User: The target is an SCO0607 family lipoprotein from an unclassified Streptomyces.

Target sequence: MKDAICRGGEYPVMTVGGTGSACVSDGKPPPEGFTRYPDGKVPEHVDDSWDVYWRTHTLDDKGTIIDAPAPR

Starting nanobody, numbered sequentially rather than by an antibody scheme: EVQLLESGGGLVQAGDSLRLSCAASGRTGSLNAMGWFRQAPGKEREFVAAIRLSDGSTYYADSVKGRFTISRDNAKNTVYLQMNSLKPEDTAIYYCAAGWASPRYGDYGEEFFAYWGQGTQVTVSS

Predicted complex (target, then binder):
């Protein structure tokens, strides 16, 4: 059984324009530069298909999926 | 509303140890992370250490790994920074920080922290 992305009482968020990922306490907004994952494309468990997908993809400031920038 | 109060700063000699404390009060139930940043004169504030409150996992800046240890009390309202083998380069104002988000992987940045203490001075003389 793979580990969950976030614990109960938290929700996952992603970096706009990058490959960062974080967990946010329910009822609180994402930190600056982060947004919720798009509906239907939310990772649930470490290394599931969406978790892997978002390692190479991100969102632009309009919410369009684009290739992630190179890590260096 | 959350208030953070640092204590434990001071003047010490190189090689000495010092322990900082940060007590959180107020509406602490949504806190997800607590940590320490520092700012030396003429430099940008930099990350030192953080602890994820949900599971106790810890993260450190490379410059302090092996010398500094972050920990928390059983009630999870107070965090500590044990600073061993202090160097003059560690001289800075140390700020406690707290927030409701923590990164899954990668380093903590200031964007994860909504609440900040007033800072406590640590001065390490040679």
């Amino acid at each position: 059984m793979k580990d969950a992305i976030c614990r109960g009482g938290e929700y996952p968020v992603m970096t706009v324009g990058g490959t960062g990922s974080a967990c946010v306490s329910d009822g609180k907004p994402p930190p600056e530069g982060f947004t919720r994952y798009p509906d239907g494309k939310v990772p649930e468990h470490v290394d599931d298909s969406w978790d892997v997908y978002w390692r190479t993809h991100t969102l632009d400031d309009k919410g369009t999926i684009i290739d992630a920038p190179a890590p260096r | 509303e959350v208030q953070l109060l640092e204590s434990g700063g001071g003047l010490v000699q190189a090689g000495d140890s010092l322990r900082l404390s940060c007590a959180a009060s107020g509406r602490t139930g949504s806190l997800n992370a607590m940590g320490w940043f520092r700012q030396a004169p003429g430099k940008e504030r930099e990350f030192v250490a953080a602890i994820r409150l949900s599971d106790g996992s810890t993260y450190y800046a490379d410059s302090v790994k092996g010398r500094f240890t972050i920990s928390r009390d059983n009630a999870k309202n107070t965090v500590y920074l044990q600073m061993n083998s202090l160097k003059p380069e560690d001289t800075a104002i140390y700020y406690c920080a707290a927030g409701w988000a923590s990164p899954r992987y990668g380093d903590y940045g200031e964007e994860f922290f909504a609440y900040w203490g007033q800072g406590t001075q640590v001065t390490v003389s040679s």

All structures and binding changes discussed here are computed predictions, and none is confirmed by measurement.

With the starting design as the template, would D55V make the nanobody bind any differently?

Advisor: Yes, it is predicted to bind far more weakly. The binder's D55, in CDR2, only grazes target R7. Valine rests against target C6 instead, and the pose shifts. Over in CDR3, binder W100 loses a hydrogen bond to target S25, along with its hydrogen bond and packing with target P29. The new contact probably cannot repay that disturbance, and the template keeps D55.

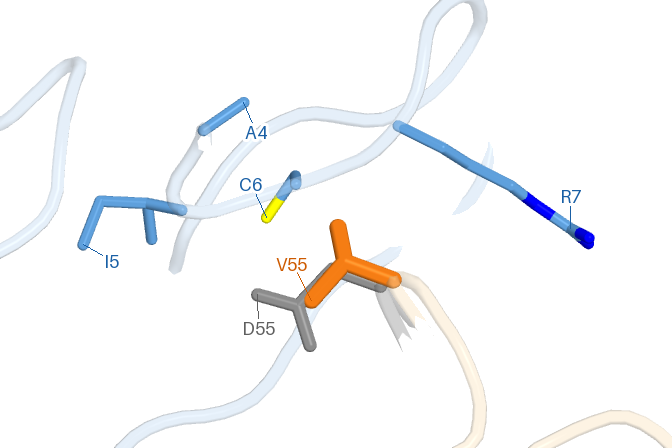
D55V near target C6 and R7, with the old binder laid onto the new pose, the old side chain gray, the new one orange and target residues blue. In every panel, a dashed line is a polar contact in that particular model; some don't hold up in repeat predictions, and the text doesn't count them.

User: Is the F112L mutant a stronger binder than the template?

Advisor: No, it is predicted to be equivalent. The binder's F112, in CDR3, lies against a hydrophobic patch formed by target A22, P31 and F34. Leucine lets go of A22 but still covers P31 and F34, which suggests that an aliphatic side chain can stand in for the ring. The template is unchanged.

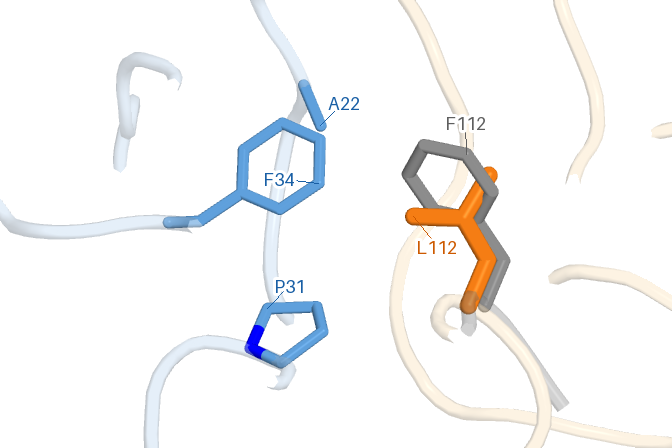
F112L beside target A22, P31 and F34.

User: Is S102R harmful or helpful?

Advisor: Very harmful, according to the prediction. The binder's S102, in CDR3, pairs its backbone with that of target C23. The mutant cannot be placed reliably on the target, so its contacts are unknown. Where main chains run this close, there may be too little room for arginine. S102 stays.

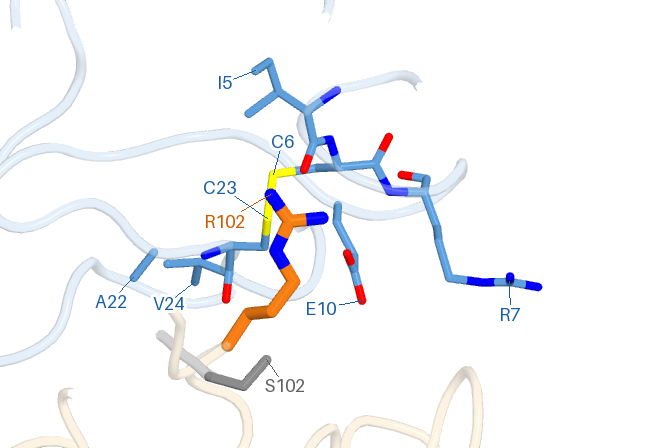
S102R laid onto the template's pose, near target E10, A22, C23 and V24.

User: With W100V, would the binder hold onto the target more firmly?

Advisor: No, much less firmly in the predictions. The binder's W100 hydrogen-bonds through its backbone to target S25, while its side chain lies against target K28 and P29 and donates a hydrogen bond to the P29 backbone. The valine mutant has no dependable pose. Valine lacks both the broad ring and its NH, and either loss could matter. The template retains W100.

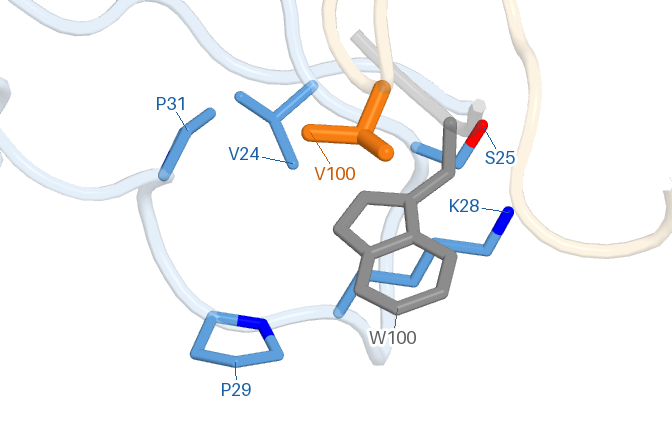
W100V with target S25, K28 and P29.

User: Would F112S change how the nanobody binds?

Advisor: Yes, computed binding is far weaker. Serine only skims target P31 and F34, where phenylalanine covers both and A22 as well. Binder W100 also loses a hydrogen bond to target S25, and binder A101 loses contact with target V24. A small polar group probably leaves the hydrophobic patch poorly covered, loosening the loop. The replacement is dropped.

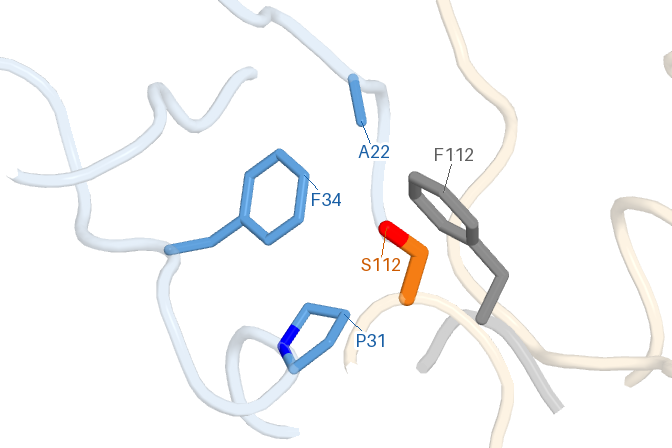
F112S facing target A22, P31 and F34.

User: Is the F112W mutant a stronger binder than the template?

Advisor: No, it is predicted to be far weaker. No trustworthy pose emerges to compare with phenylalanine's fit against target A22, P31 and F34. Since leucine is tolerated and serine is not, the likely requirement is a hydrophobic side chain within a size range that tryptophan exceeds. F112 remains.

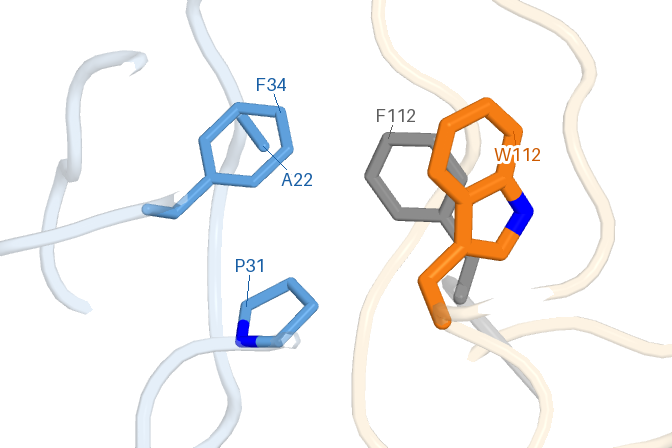
F112W laid onto the template's pose, beside target A22, P31 and F34.

User: Is N32W harmful or helpful?

Advisor: Neither, by the prediction. The binder's N32, in CDR1, hydrogen-bonds to target E10, whereas tryptophan leans against target E10 and S25. Binder Y105 gains a hydrogen bond to the backbone of target T19, but binder S30 and W100 each lose one to target S25. These gains and losses may cancel, and the template is unchanged.

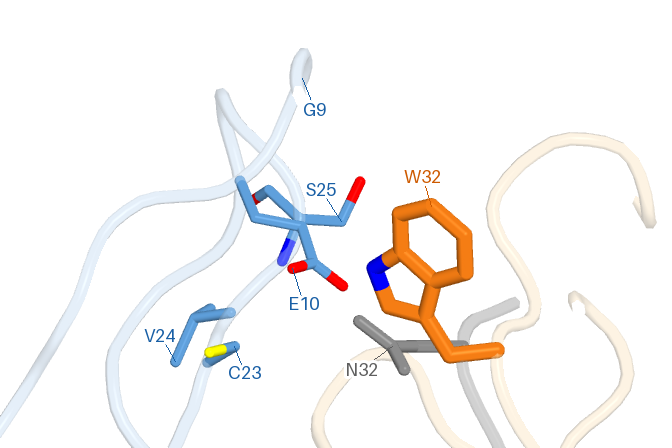
N32W near target E10, V24 and S25.

User: Would N32F give the binder a firmer hold?

Advisor: No, the modelled hold is about as firm as before. Phenylalanine trades the hydrogen bond to target E10 for packing against that residue. As with tryptophan, binder Y105 gains a bond to target T19, while binder S30 and W100 lose bonds to target S25. Aromatic rings seem to fit here without net benefit, and this one is not kept.

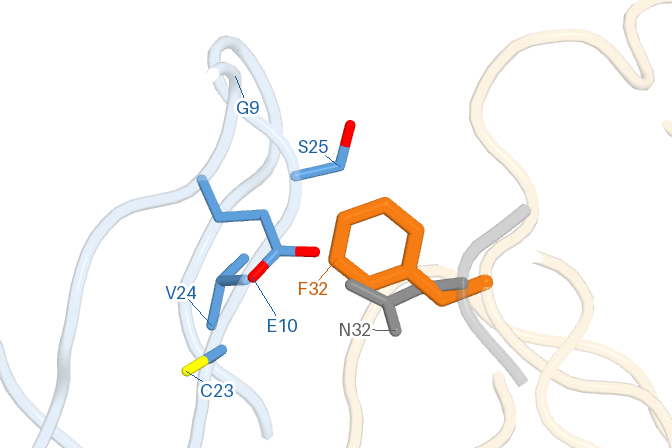
N32F near target E10, V24 and S25.

User: Would N32S leave the nanobody binding any differently?

Advisor: Yes, it is predicted to bind more strongly. Serine preserves the hydrogen bond to target E10, and binder Y105 loses its packing against target S21, so the contacts alone do not explain the gain. Perhaps the shorter side chain makes the bond with less strain than asparagine, while the aromatic replacements give it up altogether. The N32S mutant becomes the template.

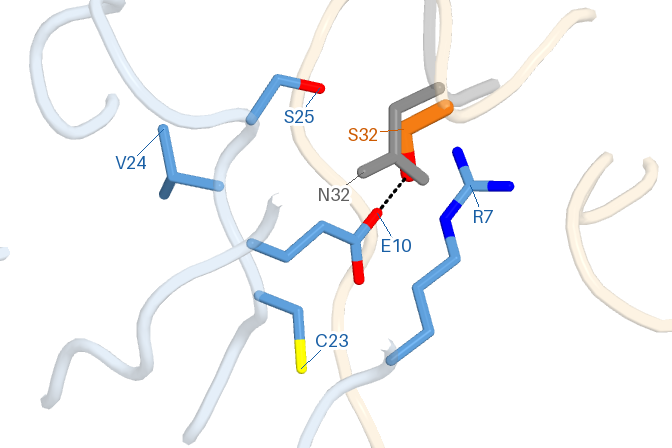
N32S with target R7, E10 and S25.

User: Is the L31I mutant a stronger binder than this new template?

Advisor: No, the two are computed to be equivalent. The binder's L31, in CDR1, only brushes target R7, and isoleucine makes no lasting contact. Binder Y105 regains its packing against target S21, with no evident benefit. The template keeps L31.

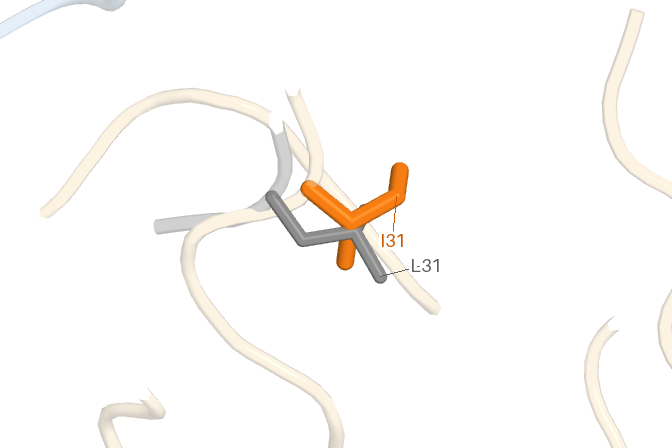
L31I, with no target residue close enough to be drawn.

User: Is S54E harmful or helpful?

Advisor: Neither, as modelled. The binder's S54, in CDR2, sits against target R7, and glutamate does the same. The charges are complementary, but no salt bridge appears, which may be why the acid adds nothing. S54 stays.

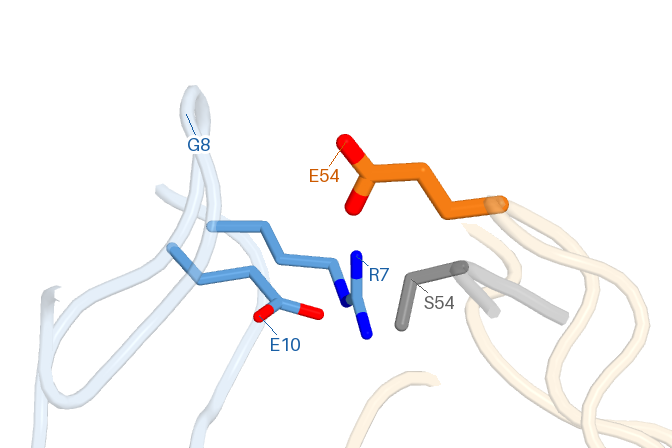
S54E beside target R7, G8 and E10.

User: With Y115S, would the binder grip the target more firmly?

Advisor: No, the expected grip is about the same. The binder's Y115, in CDR3, has only a glancing contact with target K28, and serine has no persistent contact. The ring apparently contributes little to the interface. The template is unchanged.

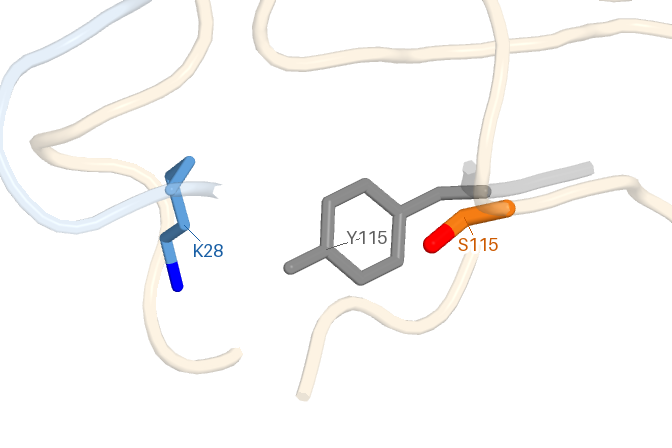
Y115S near target K28.

User: Now that the template carries N32S, would S102R change its binding?

Advisor: Yes, predicted binding is again far weaker. The template has the backbone pairing between binder S102 and target C23, while the mutant has no reliable placement. N32S evidently does not rescue arginine here, and crowding remains a plausible cause. The replacement is discarded.

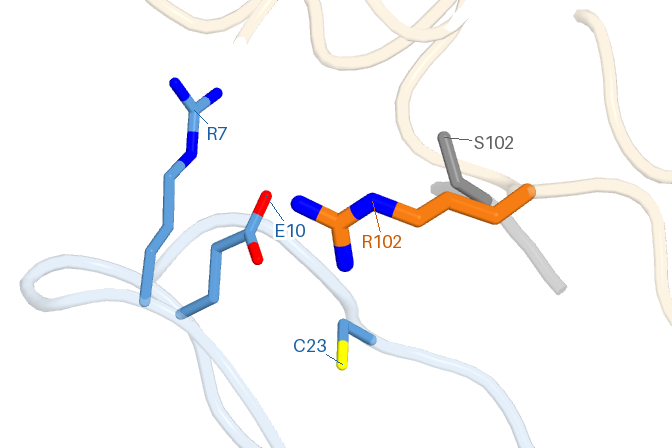
S102R laid onto the template's pose, near target R7, E10 and C23.

User: Is the R104K mutant a stronger binder than the template?

Advisor: No, it is predicted to be weaker. The binder's R104, in CDR3, pairs backbones with target S21, rests against it and forms a salt bridge with target D51, close to the like charge of target R55. Lysine keeps all of that, but loses arginine's packing against target I5 and its additional hydrogen bond to S21. Charge alone thus seems insufficient, and the broad guanidinium group probably supplies useful reach and bonding. R104 remains.

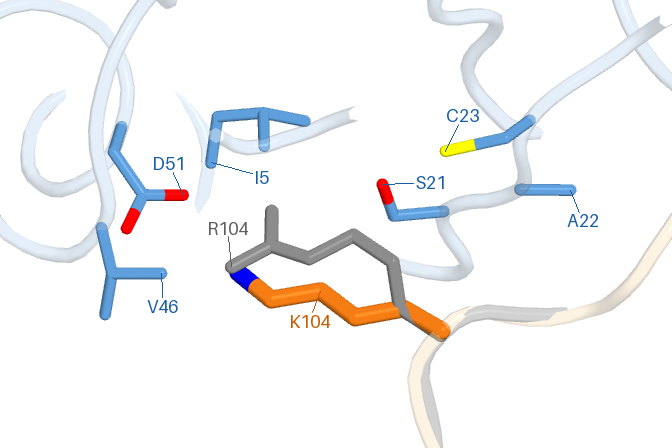
R104K among target I5, S21 and D51.

User: Is L31V harmful or helpful?

Advisor: Neither, the prediction suggests. Leucine's faint contact with target R7 disappears, and valine makes no stable one of its own. Together with the isoleucine result, this implies that the shape of this aliphatic side chain matters little. The template stays as it is.

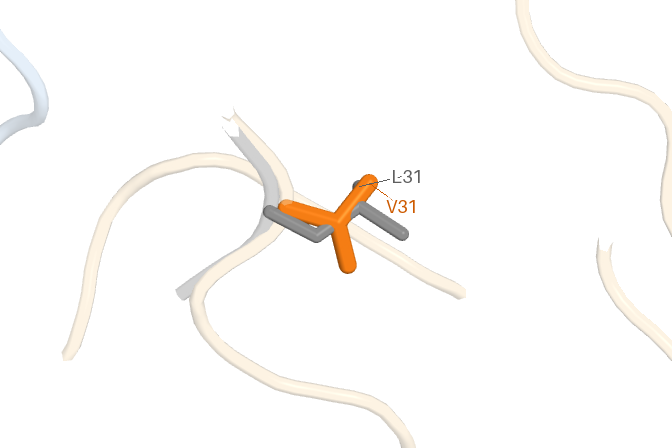
L31V, with no target residue near enough to show.

User: Would S54P make the binder hold on more firmly?

Advisor: No, it is predicted to hold about as firmly. Proline lies against target R7 just as serine does, and binder R52 gains a salt bridge with target E10. The contacts do not reveal why that bridge brings no advantage. The replacement is not carried forward.

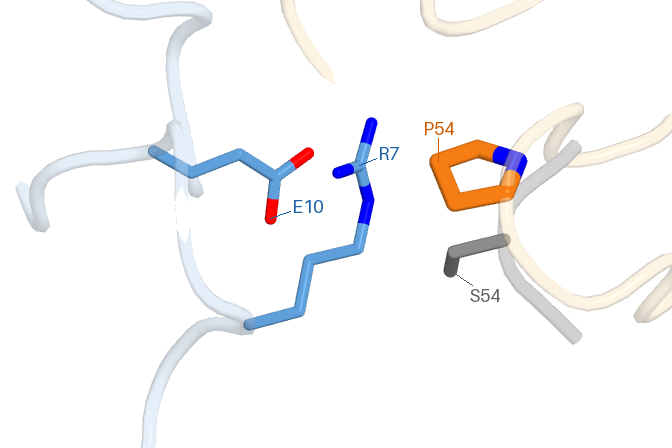
S54P beside target R7 and E10.

User: Would P103K leave the nanobody binding any differently?

Advisor: Yes, it is expected to bind far more weakly. The binder's P103 only lightly touches target S21 and A22, but it sits in CDR3 between S102 and R104, both paired with the target's backbone. The lysine mutant yields no convincing pose, possibly because a long, charged side chain disrupts this close approach. The template is unchanged.

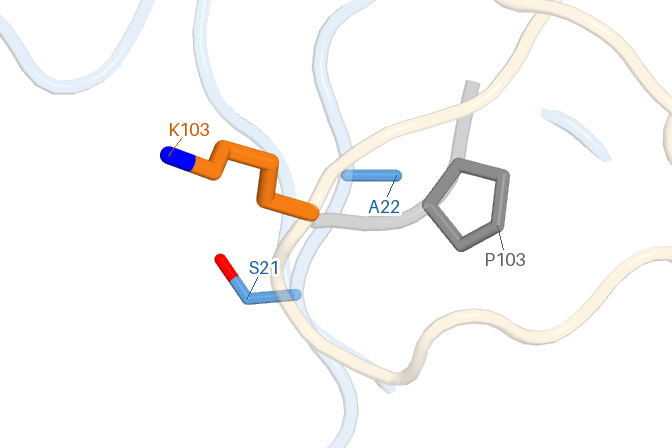
P103K laid onto the template's pose, beside target S21 and A22.

User: Is the P103S mutant a stronger binder than the template?

Advisor: Yes, it is predicted to be stronger. Like proline, serine only grazes target S21 and A22, so the differences lie elsewhere. Binder R52 gains a hydrogen bond to the backbone of target I5, and binder Y105 settles against target S21 and R72. Meanwhile, binder W100 loses a hydrogen bond to target S25, and binder A101 loses its packing with target V24. Serine may let the loop adjust by removing proline's constraint without adding lysine's length or charge. P103S joins the template.

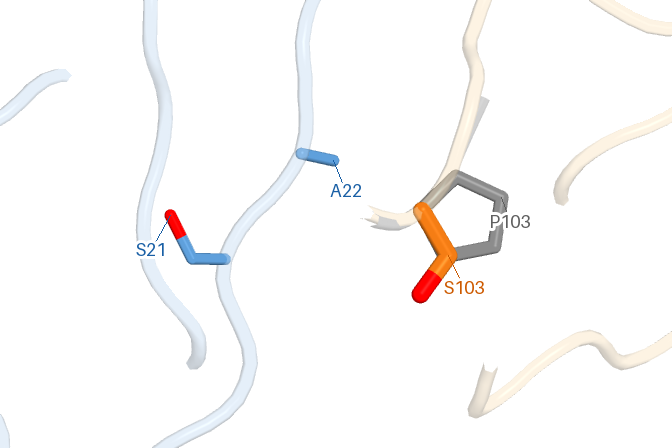
P103S beside target S21 and A22.

User: Which design is best overall?

Advisor: It is N32S+P103S, which is predicted to bind far better than the starting design and has a confidently modelled interface.

Final sequence: EVQLLESGGGLVQAGDSLRLSCAASGRTGSLSAMGWFRQAPGKEREFVAAIRLSDGSTYYADSVKGRFTISRDNAKNTVYLQMNSLKPEDTAIYYCAAGWASSRYGDYGEEFFAYWGQGTQVTVSS

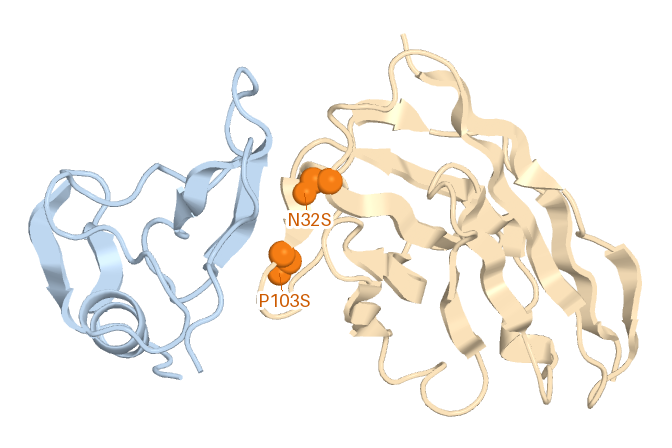
The whole final complex, with the target pale blue, the binder pale orange and the N32S+P103S side chains as orange spheres.

User: What does this target want from a binder?

Advisor: The predictions favor a CDR3 whose backbone at positions 100, 102 and 104 pairs with target S25, C23 and S21. Along that stretch, they favor tryptophan at 100 against target K28 and P29, small serines at 102 and 103, and arginine at 104 to reach target I5, S21 and D51. Binder position 112 does best with phenylalanine or leucine against target P31 and F34, and position 32 with a serine bonded to target E10.

Binder positions 31, 54 and 115 tolerate the replacements tried, without predicted gain. The predictions argue against valine at 55 or 100, long positive side chains at 102 or 103, lysine at 104, and either a small polar serine or a bulky tryptophan at 112.